# Mutating a minibinder against an archaeal thioredoxin

Target thioredoxin: MASPVDVDENRLDGFLGDNPVAVIDFWGVSCMPCKVMDPLIDQLAEEYSGRCAFGKFRVDGKWKLVGRRYNVMSVPTLLVYKDGKNVKRMTGYSPRSTIKTLRDTIEALV

Starting binder: NPPRTSSEALEFFPELFFDRYQELSRLSPKDRKRAKRRYRREFERKFKKYSSLLTEKQRSRLLKLKEIIFGQ

Predicted structure:
């Protein structure tokens, strides 16, 4: 049912305010590891529907400087929020650990 | 190890894509084209074997990734 929601600098604060536990997936068009992660993020969004919201935040091209406001210097980057505060930062994609670490982080917050 | 559950199958294919993507990035354009054909066949064989563990939505996304990464 739930799918990740597109967010940007104007909608992020509202998204975080509406969702006590949230994951923001910072991505770019030319980022193949980001594309590889997409089905995994989609599955987690469905799995945690009602308990953890997922947003996708584009940070390439004209949005490049916007990502730096959140200290996102490379993609993919996952930021996990609790009550609007960033509580976990995961940079890059490691096939054997990224999703496990994200799931463990969410489980500790929900 | 072969996937036995839906969760394992869903994680198996992105790991395969990532590993093969990394290998492709280190090859010359000529060698990359040949390797893409080989990796596409590898994916198709494994997809045929394990896709029953996946939902239609998950299968559709993985097939799209195959075209993006291994397409010609």
């Amino acid at each position: 049912m739930a799918s990740p929601v597109d967010v940007d600098e104007n909608r992020l604060d509202g998204f975080l305010g509406d969702n006590p536990v949230a994951v923001i997936d910072f991505w770019g068009v030319s980022c193949m590891p980001c594309k590889v992660m997409d089905p995994l993020i989609d599955q987690l969004a469905e799995e945690y529907s009602g308990r953890c919201a997922f947003g996708k935040f584009r940070v390439d091209g004209k949005w490049k400087l916007v990502g730096r406001r959140y200290n996102v210097m490379s993609v993919p980057t996952l930021l996990v929020y609790k009550d609007g505060k960033n509580v976990k930062r995961m940079t890059g994609y490691s096939p054997r650990s990224t999703i496990k670490t994200l799931r463990d982080t969410i489980e500790a917050l929900v | 190890n072969p996937p036995r559950t839906s969760s394992e199958a869903l994680e198996f294919f992105p790991e395969l894509f990532f590993d093969r993507y990394q290998e492709l990035s280190r090859l010359s354009p000529k060698d990359r084209k040949r390797a893409k054909r080989r990796y596409r066949r590898e994916f198709e064989r494994k997809f045929k074997k394990y896709s029953s563990l996946l939902t239609e939505k998950q299968r559709s996304r993985l097939l799209k990734l195959k075209e993006i990464i291994f397409g010609q």

All structures and binding changes here come from computational prediction, not measurement.

## Serine 7 to arginine

Ser7, in the binder's first helix, has no steady target contact. Is arginine a gain, a loss, or a wash?

Prediction: A gain, and this design becomes the parent. Arg7 lies against target Arg103 despite their like charges, and binder Lys57 gains a salt bridge to target Glu46. The longer side chain's packing may outweigh the repulsion.

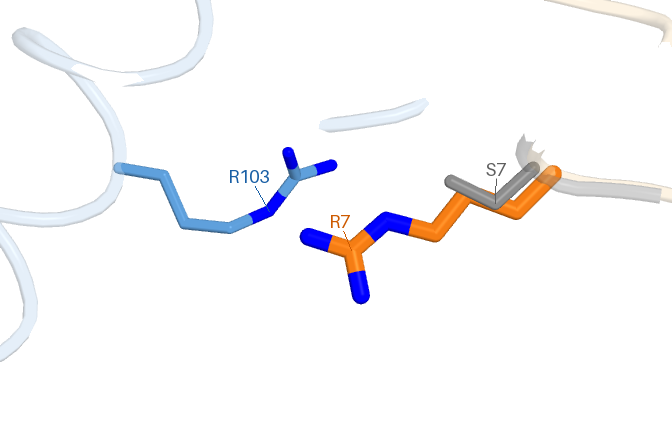
Serine 7 to arginine beside target Arg103, with the old side chain gray, the new orange and target residues blue. Throughout, dashed lines are the polar contacts of just the one model drawn; the discussion ignores those that don't recur across predictions.

## Aspartate 19 to threonine

Binder Asp19 only grazes target Pro95. Does threonine reduce binding?

Prediction: No, binding holds, and the parent stays. Thr19 makes no lasting contact, suggesting that this peripheral position contributes little.

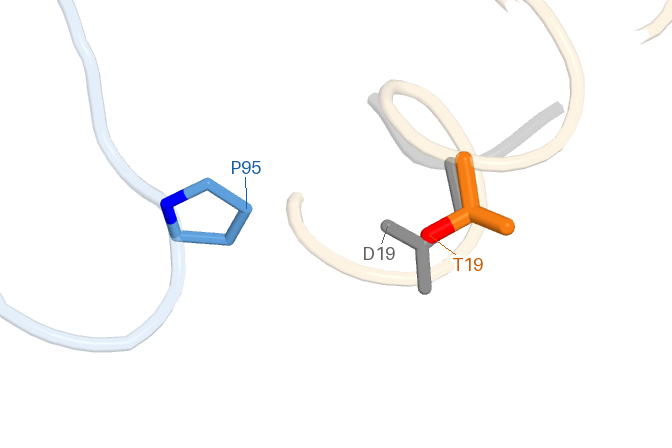
Aspartate 19 to threonine, with target Pro95.

## Leucine 10 to aspartate

Leu10, in the binder's first helix, rests on target Leu40 and Gln43. Does aspartate leave binding intact?

Prediction: No, it severely impairs binding. No reliable bound arrangement emerges, probably because a charge beside target Leu40 would shed water without finding a partner.

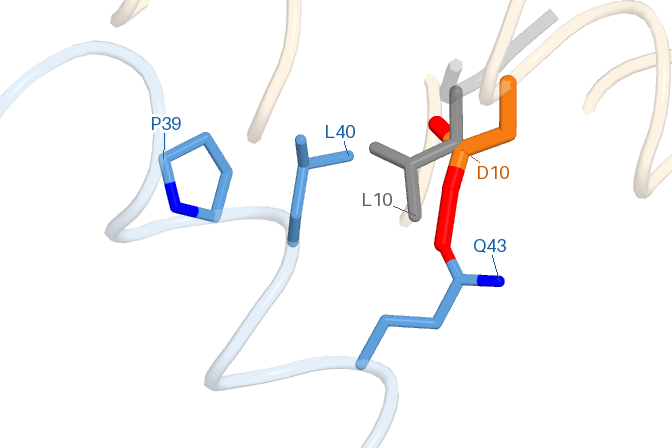
Leucine 10 to aspartate, with target Pro39, Leu40 and Gln43.

## Glutamate 11 to aspartate, proline 14 to aspartate, phenylalanine 17 to lysine, aspartate 19 to serine

Along the binder's first helix, Glu11 pairs with target Arg103, Pro14 meets target Leu40, Phe17 covers target Val36, and Asp19 brushes target Pro95. What verdict do these mutations earn?

Prediction: Unfavourable; binding falls sharply. The binder cannot be placed with confidence. Charges at 14 and 17 facing hydrophobic surface are plausible causes, though neither is tested alone.

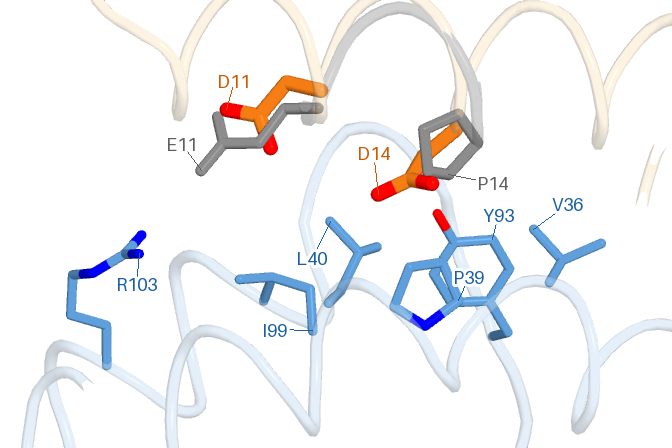
Proline 14 to aspartate and glutamate 11 to aspartate, overlaid on the parent's pose near target Leu40 and Arg103.

## Phenylalanine 18 to leucine, tyrosine 21 to glutamate, leucine 65 to phenylalanine, isoleucine 68 to threonine

Binder Phe18 touches target Pro33, Tyr93 and Pro95, and Tyr21 meets target Met32. In the binder's third helix, Leu65 covers target Lys35, Val36 and Pro39, and Ile68 meets target Met32 and Lys35. Gain, loss, or wash?

Prediction: A large loss. The binder shifts, with Leu18 on target Val36 and Tyr93 and Phe65 on target Pro39. Glu21 and Thr68 both lose target Met32, which probably prefers larger, less polar neighbours.

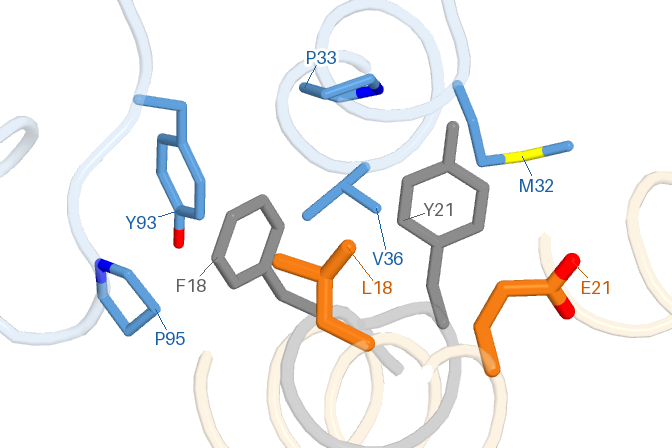
Phenylalanine 18 to leucine and tyrosine 21 to glutamate, with target Met32, Val36 and Tyr93.

## Arginine 7 to valine, glutamate 15 to aspartate, phenylalanine 18 to glutamate, arginine 61 to phenylalanine

Binder Arg7 touches target Arg103, Glu15 and Phe18 share target Pro95, and third-helix Arg61 forms a salt bridge with target Asp42. Do these mutations reduce binding?

Prediction: Yes, greatly. No dependable complex forms. Putting a charge into Phe18's nonpolar site and removing Arg61's bridge could both contribute.

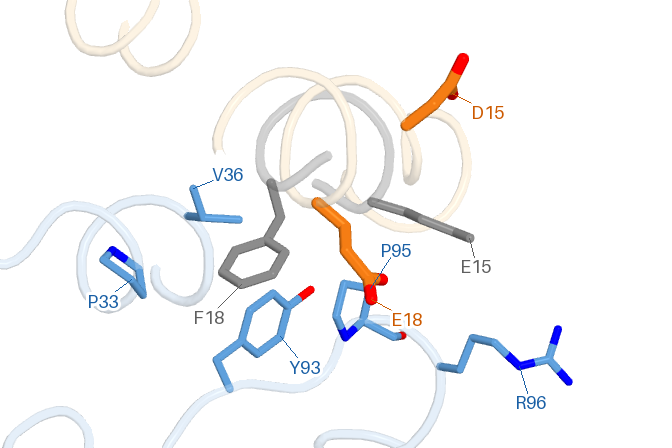
Phenylalanine 18 to glutamate and glutamate 15 to aspartate, overlaid on the parent's pose near target Pro33, Tyr93 and Pro95.

## Leucine 10 to alanine, glutamate 11 to methionine, tyrosine 21 to phenylalanine, leucine 65 to proline

Binder Leu10, Tyr21 and Leu65 line the target stretch from Met32 to Gln43, while Glu11 pairs with target Arg103. Does this design leave binding intact?

Prediction: No, it impairs binding. Met11 reaches target Leu40, Gln43 and Ile99, and Phe21 adds target Pro33 and Val36. Those additions apparently cannot offset the lost bridge, Ala10's separation from target Leu40, or possible helix strain from Pro65.

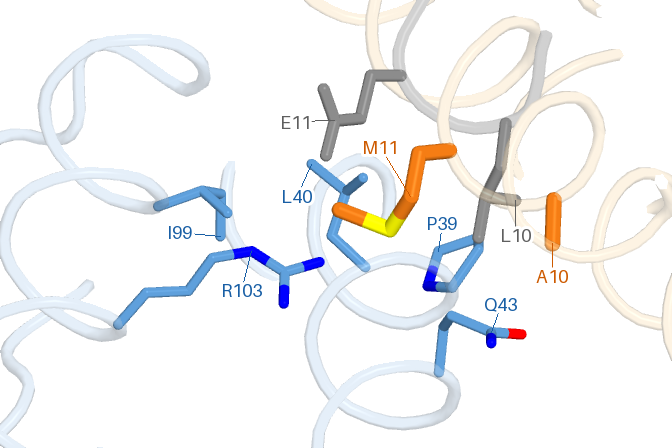
Glutamate 11 to methionine and leucine 10 to alanine, with target Leu40, Gln43 and Ile99.

## Proline 14 to alanine

Pro14 sits within the binder's first helix, against target Leu40. What verdict does alanine earn?

Prediction: Favourable; binding rises greatly, making this the parent. Ala14 still touches target Leu40, and binder Gln58 loses its hydrogen bond to target Gln43, so contacts do not explain the gain. Alanine may steady the helix by supplying the backbone hydrogen bond that proline cannot donate.

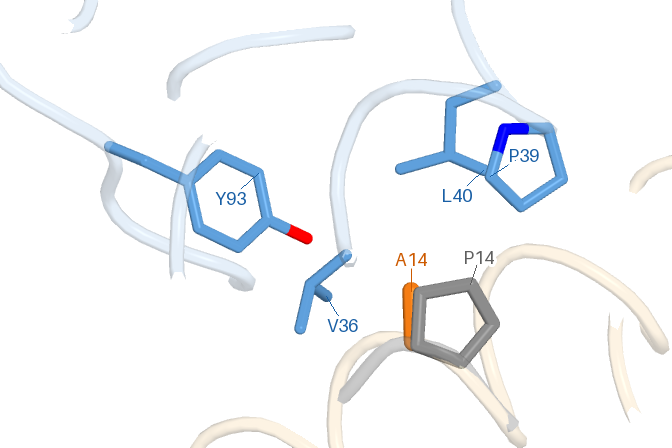
Proline 14 to alanine, with target Val36, Pro39, Leu40 and Tyr93.

## Phenylalanine 18 to glutamine

Binder Phe18 nestles among target Pro33, Tyr93 and Pro95. Is glutamine a gain, a loss, or a wash?

Prediction: A wash, so the parent keeps phenylalanine. Gln18 touches the same three residues, suggesting that an aromatic ring is not essential.

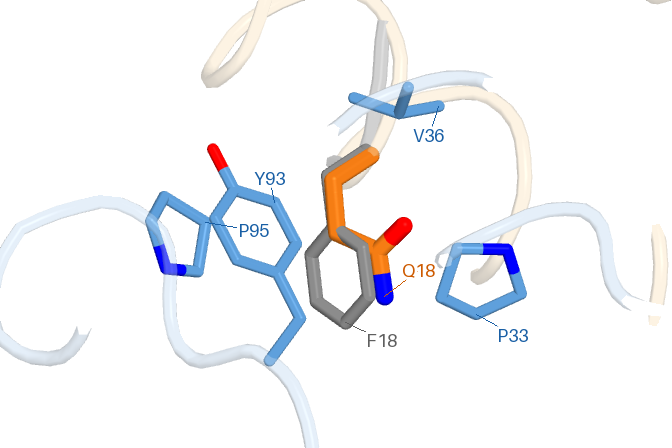
Phenylalanine 18 to glutamine, with target Pro33, Tyr93 and Pro95.

## Leucine 10 to methionine, aspartate 19 to tyrosine, arginine 61 to glycine, leucine 65 to tyrosine

Binder Leu10 meets target Gln43, Asp19 skims target Pro95 and Arg96, Arg61 pairs with target Asp42, and Leu65 covers target Lys35, Val36 and Pro39. Do these mutations reduce binding?

Prediction: Yes, sharply. Met10 and Tyr19 add packing, and Tyr65 hydrogen-bonds to target Asp38 and the Lys35 backbone. Gly61, however, loses the salt bridge and may loosen its helix, perhaps outweighing them.

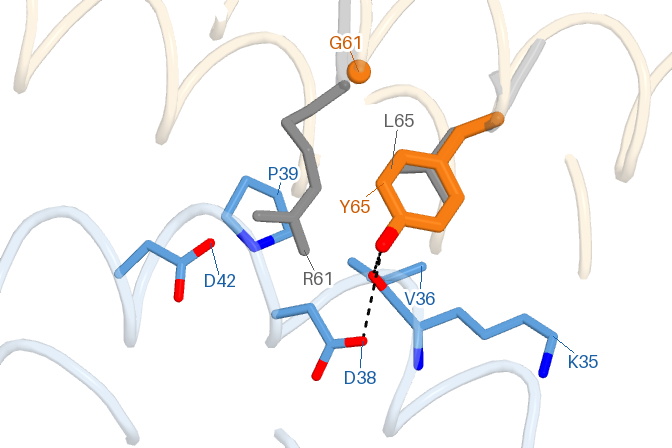
Leucine 65 to tyrosine and arginine 61 to glycine, with target Lys35, Asp38 and Asp42.

## Leucine 10 to phenylalanine, alanine 14 to leucine, phenylalanine 17 to histidine, glutamine 58 to isoleucine

Binder Leu10 and, faintly, Gln58 touch target Gln43; Ala14 meets target Leu40, and Phe17 target Val36. Does binding stay intact?

Prediction: No, it is badly impaired. Phe10 adds target Pro39 and Leu40, and Leu14 adds target Ile99, but His17 disengages and binder Arg61 loses its bridge. The added bulk may disturb the fit.

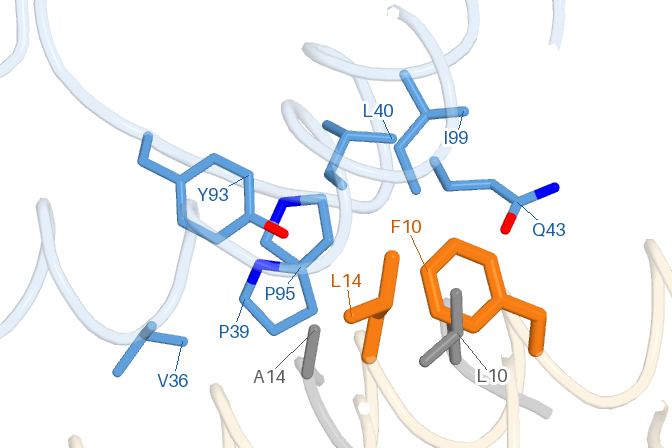
Alanine 14 to leucine and leucine 10 to phenylalanine, with target Pro39, Leu40 and Ile99.

## Glutamate 11 to tyrosine, glutamate 15 to glycine, tyrosine 21 to phenylalanine, leucine 65 to alanine

Binder Glu11 and Glu15 pair with target Arg103 and Arg96 respectively. Tyr21 meets target Met32, and Leu65 covers target Lys35, Val36 and Pro39. What is the verdict?

Prediction: Unfavourable; binding drops steeply. Tyr11 finds target Leu40 and Phe21 adds target Pro33, but both salt bridges vanish and Ala65 hardly reaches the target. These losses probably act together.

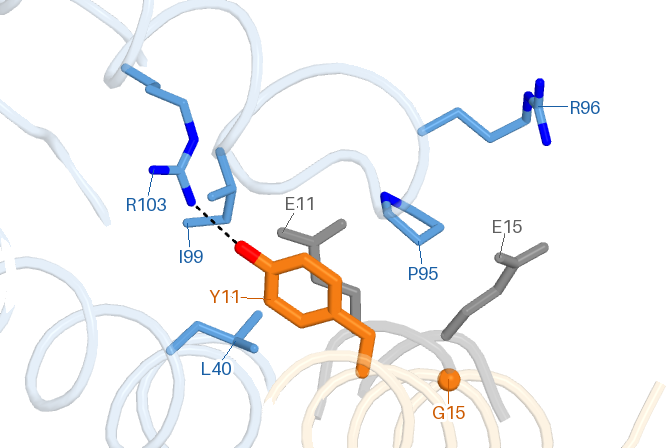
Glutamate 11 to tyrosine and glutamate 15 to glycine, with target Leu40, Arg96 and Arg103.

## Glutamate 15 to glutamine, phenylalanine 17 to tyrosine, glutamine 58 to asparagine, leucine 65 to asparagine

Binder Glu15 pairs with target Arg96, Phe17 and Leu65 share target Val36, and Gln58 grazes target Gln43. Gain, loss, or wash?

Prediction: A large loss. Tyr17 keeps target Val36, while Gln15 and Asn65 hydrogen-bond to the target backbone at Arg96 and Lys35 respectively. Those bonds seem poor replacements for a salt bridge and leucine's packing.

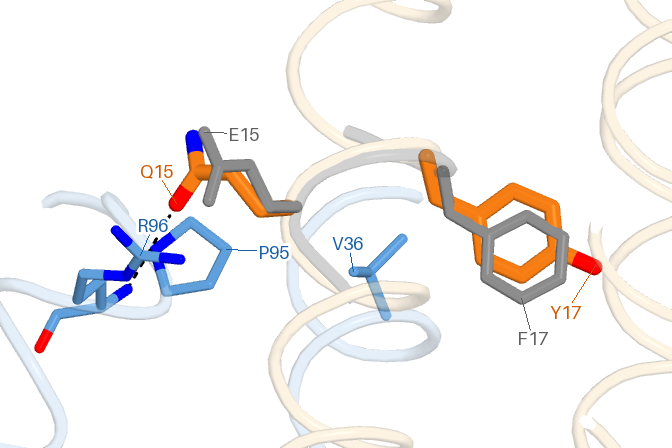
Glutamate 15 to glutamine and phenylalanine 17 to tyrosine, with target Val36, Pro95 and Arg96.

## Serine 6 to arginine, tyrosine 21 to tryptophan, lysine 48 to alanine, leucine 62 to phenylalanine

Binder Ser6 and second-helix Lys48 lack steady target contacts, Tyr21 meets target Met32, and Leu62 brushes target Pro39. Do these mutations reduce binding?

Prediction: No, they increase it, and all four enter the parent. Trp21 spans target Met32 and Pro33, Phe62 settles on target Pro39, Arg6 skims target Gln43, and Ala48 stays clear. The larger rings may cover nonpolar surface better, although binder Phe17 and Leu65 lose some packing and no mutation is isolated.

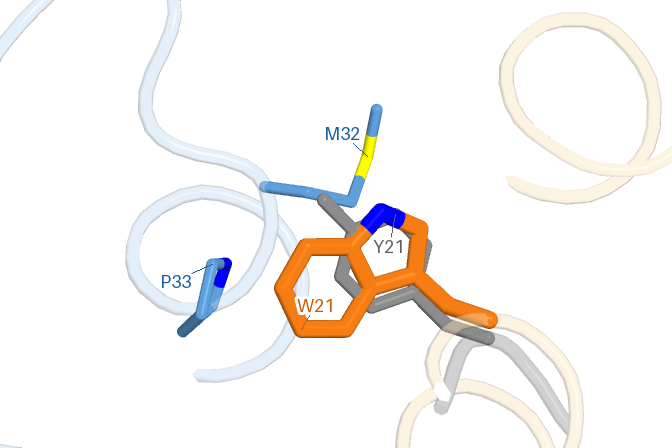
Tyrosine 21 to tryptophan, with target Met32 and Pro33.

## Phenylalanine 12 to leucine, phenylalanine 17 to methionine, glutamine 58 to phenylalanine, arginine 61 to leucine

Binder Phe12 grazes target Arg96, and Phe17 target Val36. Gln58 hydrogen-bonds to target Gln43, and Arg61 bridges target Asp38 and Asp42. Does this design leave binding intact?

Prediction: No, it weakens binding. Phe58 and Leu61 both lean on target Pro39. Losing the polar contacts at these positions probably costs more than new salt bridges elsewhere return.

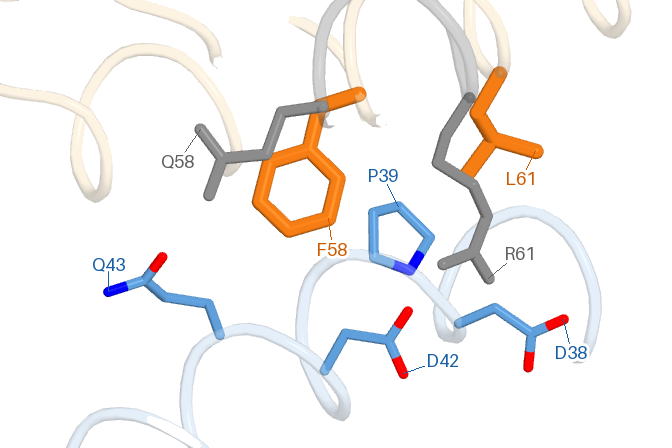
Glutamine 58 to phenylalanine and arginine 61 to leucine, with target Asp38, Pro39, Asp42 and Gln43.

## Phenylalanine 18 to tyrosine

Binder Phe18 still contacts target Pro33, Tyr93 and Pro95. What verdict does tyrosine earn?

Prediction: Neutral; binding is flat and the parent stays. Tyr18 keeps all three contacts, its hydroxyl apparently adding little.

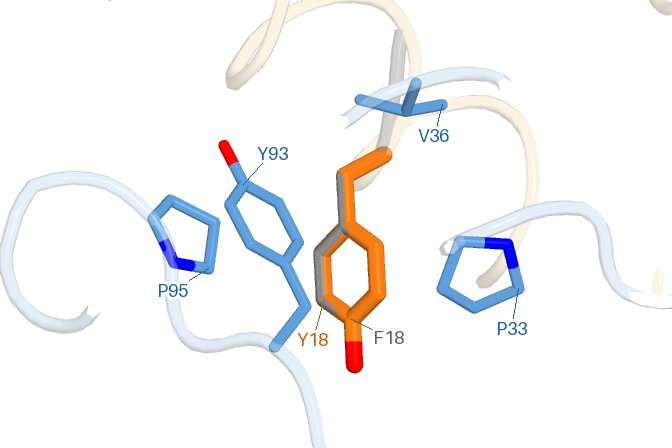
Phenylalanine 18 to tyrosine, with target Pro33, Tyr93 and Pro95.

## Leucine 10 to isoleucine

Binder Leu10 lies against target Leu40 and Gln43. Is its isomer a gain, a loss, or a wash?

Prediction: A loss. Ile10 keeps both partners and adds target Pro39, and salt bridges appear elsewhere, so contacts do not explain it. Branching nearer the backbone may suit this helix less well.

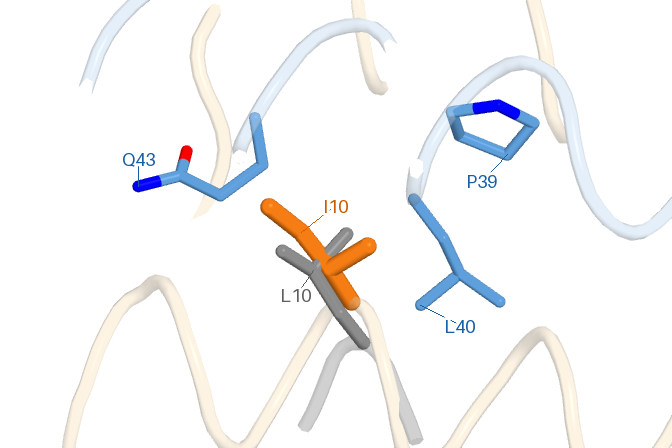
Leucine 10 to isoleucine, with target Pro39, Leu40 and Gln43.

## What does this target want from a binder?

The best design combines serine 7 to arginine, proline 14 to alanine, and the joint mutations serine 6 to arginine, tyrosine 21 to tryptophan, lysine 48 to alanine and leucine 62 to phenylalanine. Its predicted binding is far better than the starting binder's, with a confidently modelled interface.

Final binder: NPPRTRREALEFFAELFFDRWQELSRLSPKDRKRAKRRYRREFERKFAKYSSLLTEKQRSRFLKLKEIIFGQ

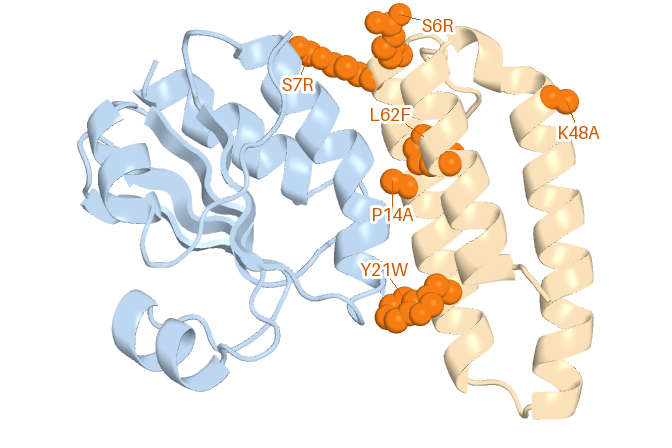
The final complex, with the target pale blue, the binder pale orange and mutated side chains as orange spheres.

The predictions favour a nonpolar core supplied by the binder's first and third helices. Target Leu40 is best served by leucine at 10 and a small, helix-friendly alanine at 14. Position 18, against target Pro33, Tyr93 and Pro95, accepts phenylalanine, tyrosine or glutamine. Large rings at 21 and 62 appear to suit target Met32, Pro33 and Pro39, though they are supported only as part of a group.

Around that core, the predictions favour Arg7 near target Glu47 and Arg103, Glu15 opposite target Arg96, Gln58 beside target Gln43, and Arg61 opposite target Asp38 and Asp42.

They argue against aspartate or isoleucine at 10 and proline at 14. Less certainly, since the evidence comes from combined mutations, they disfavour charges at 14, 17, 18 or 21 and replacing binder Glu15, Arg61 or Leu65. Extra contacts alone do not ensure better predicted binding.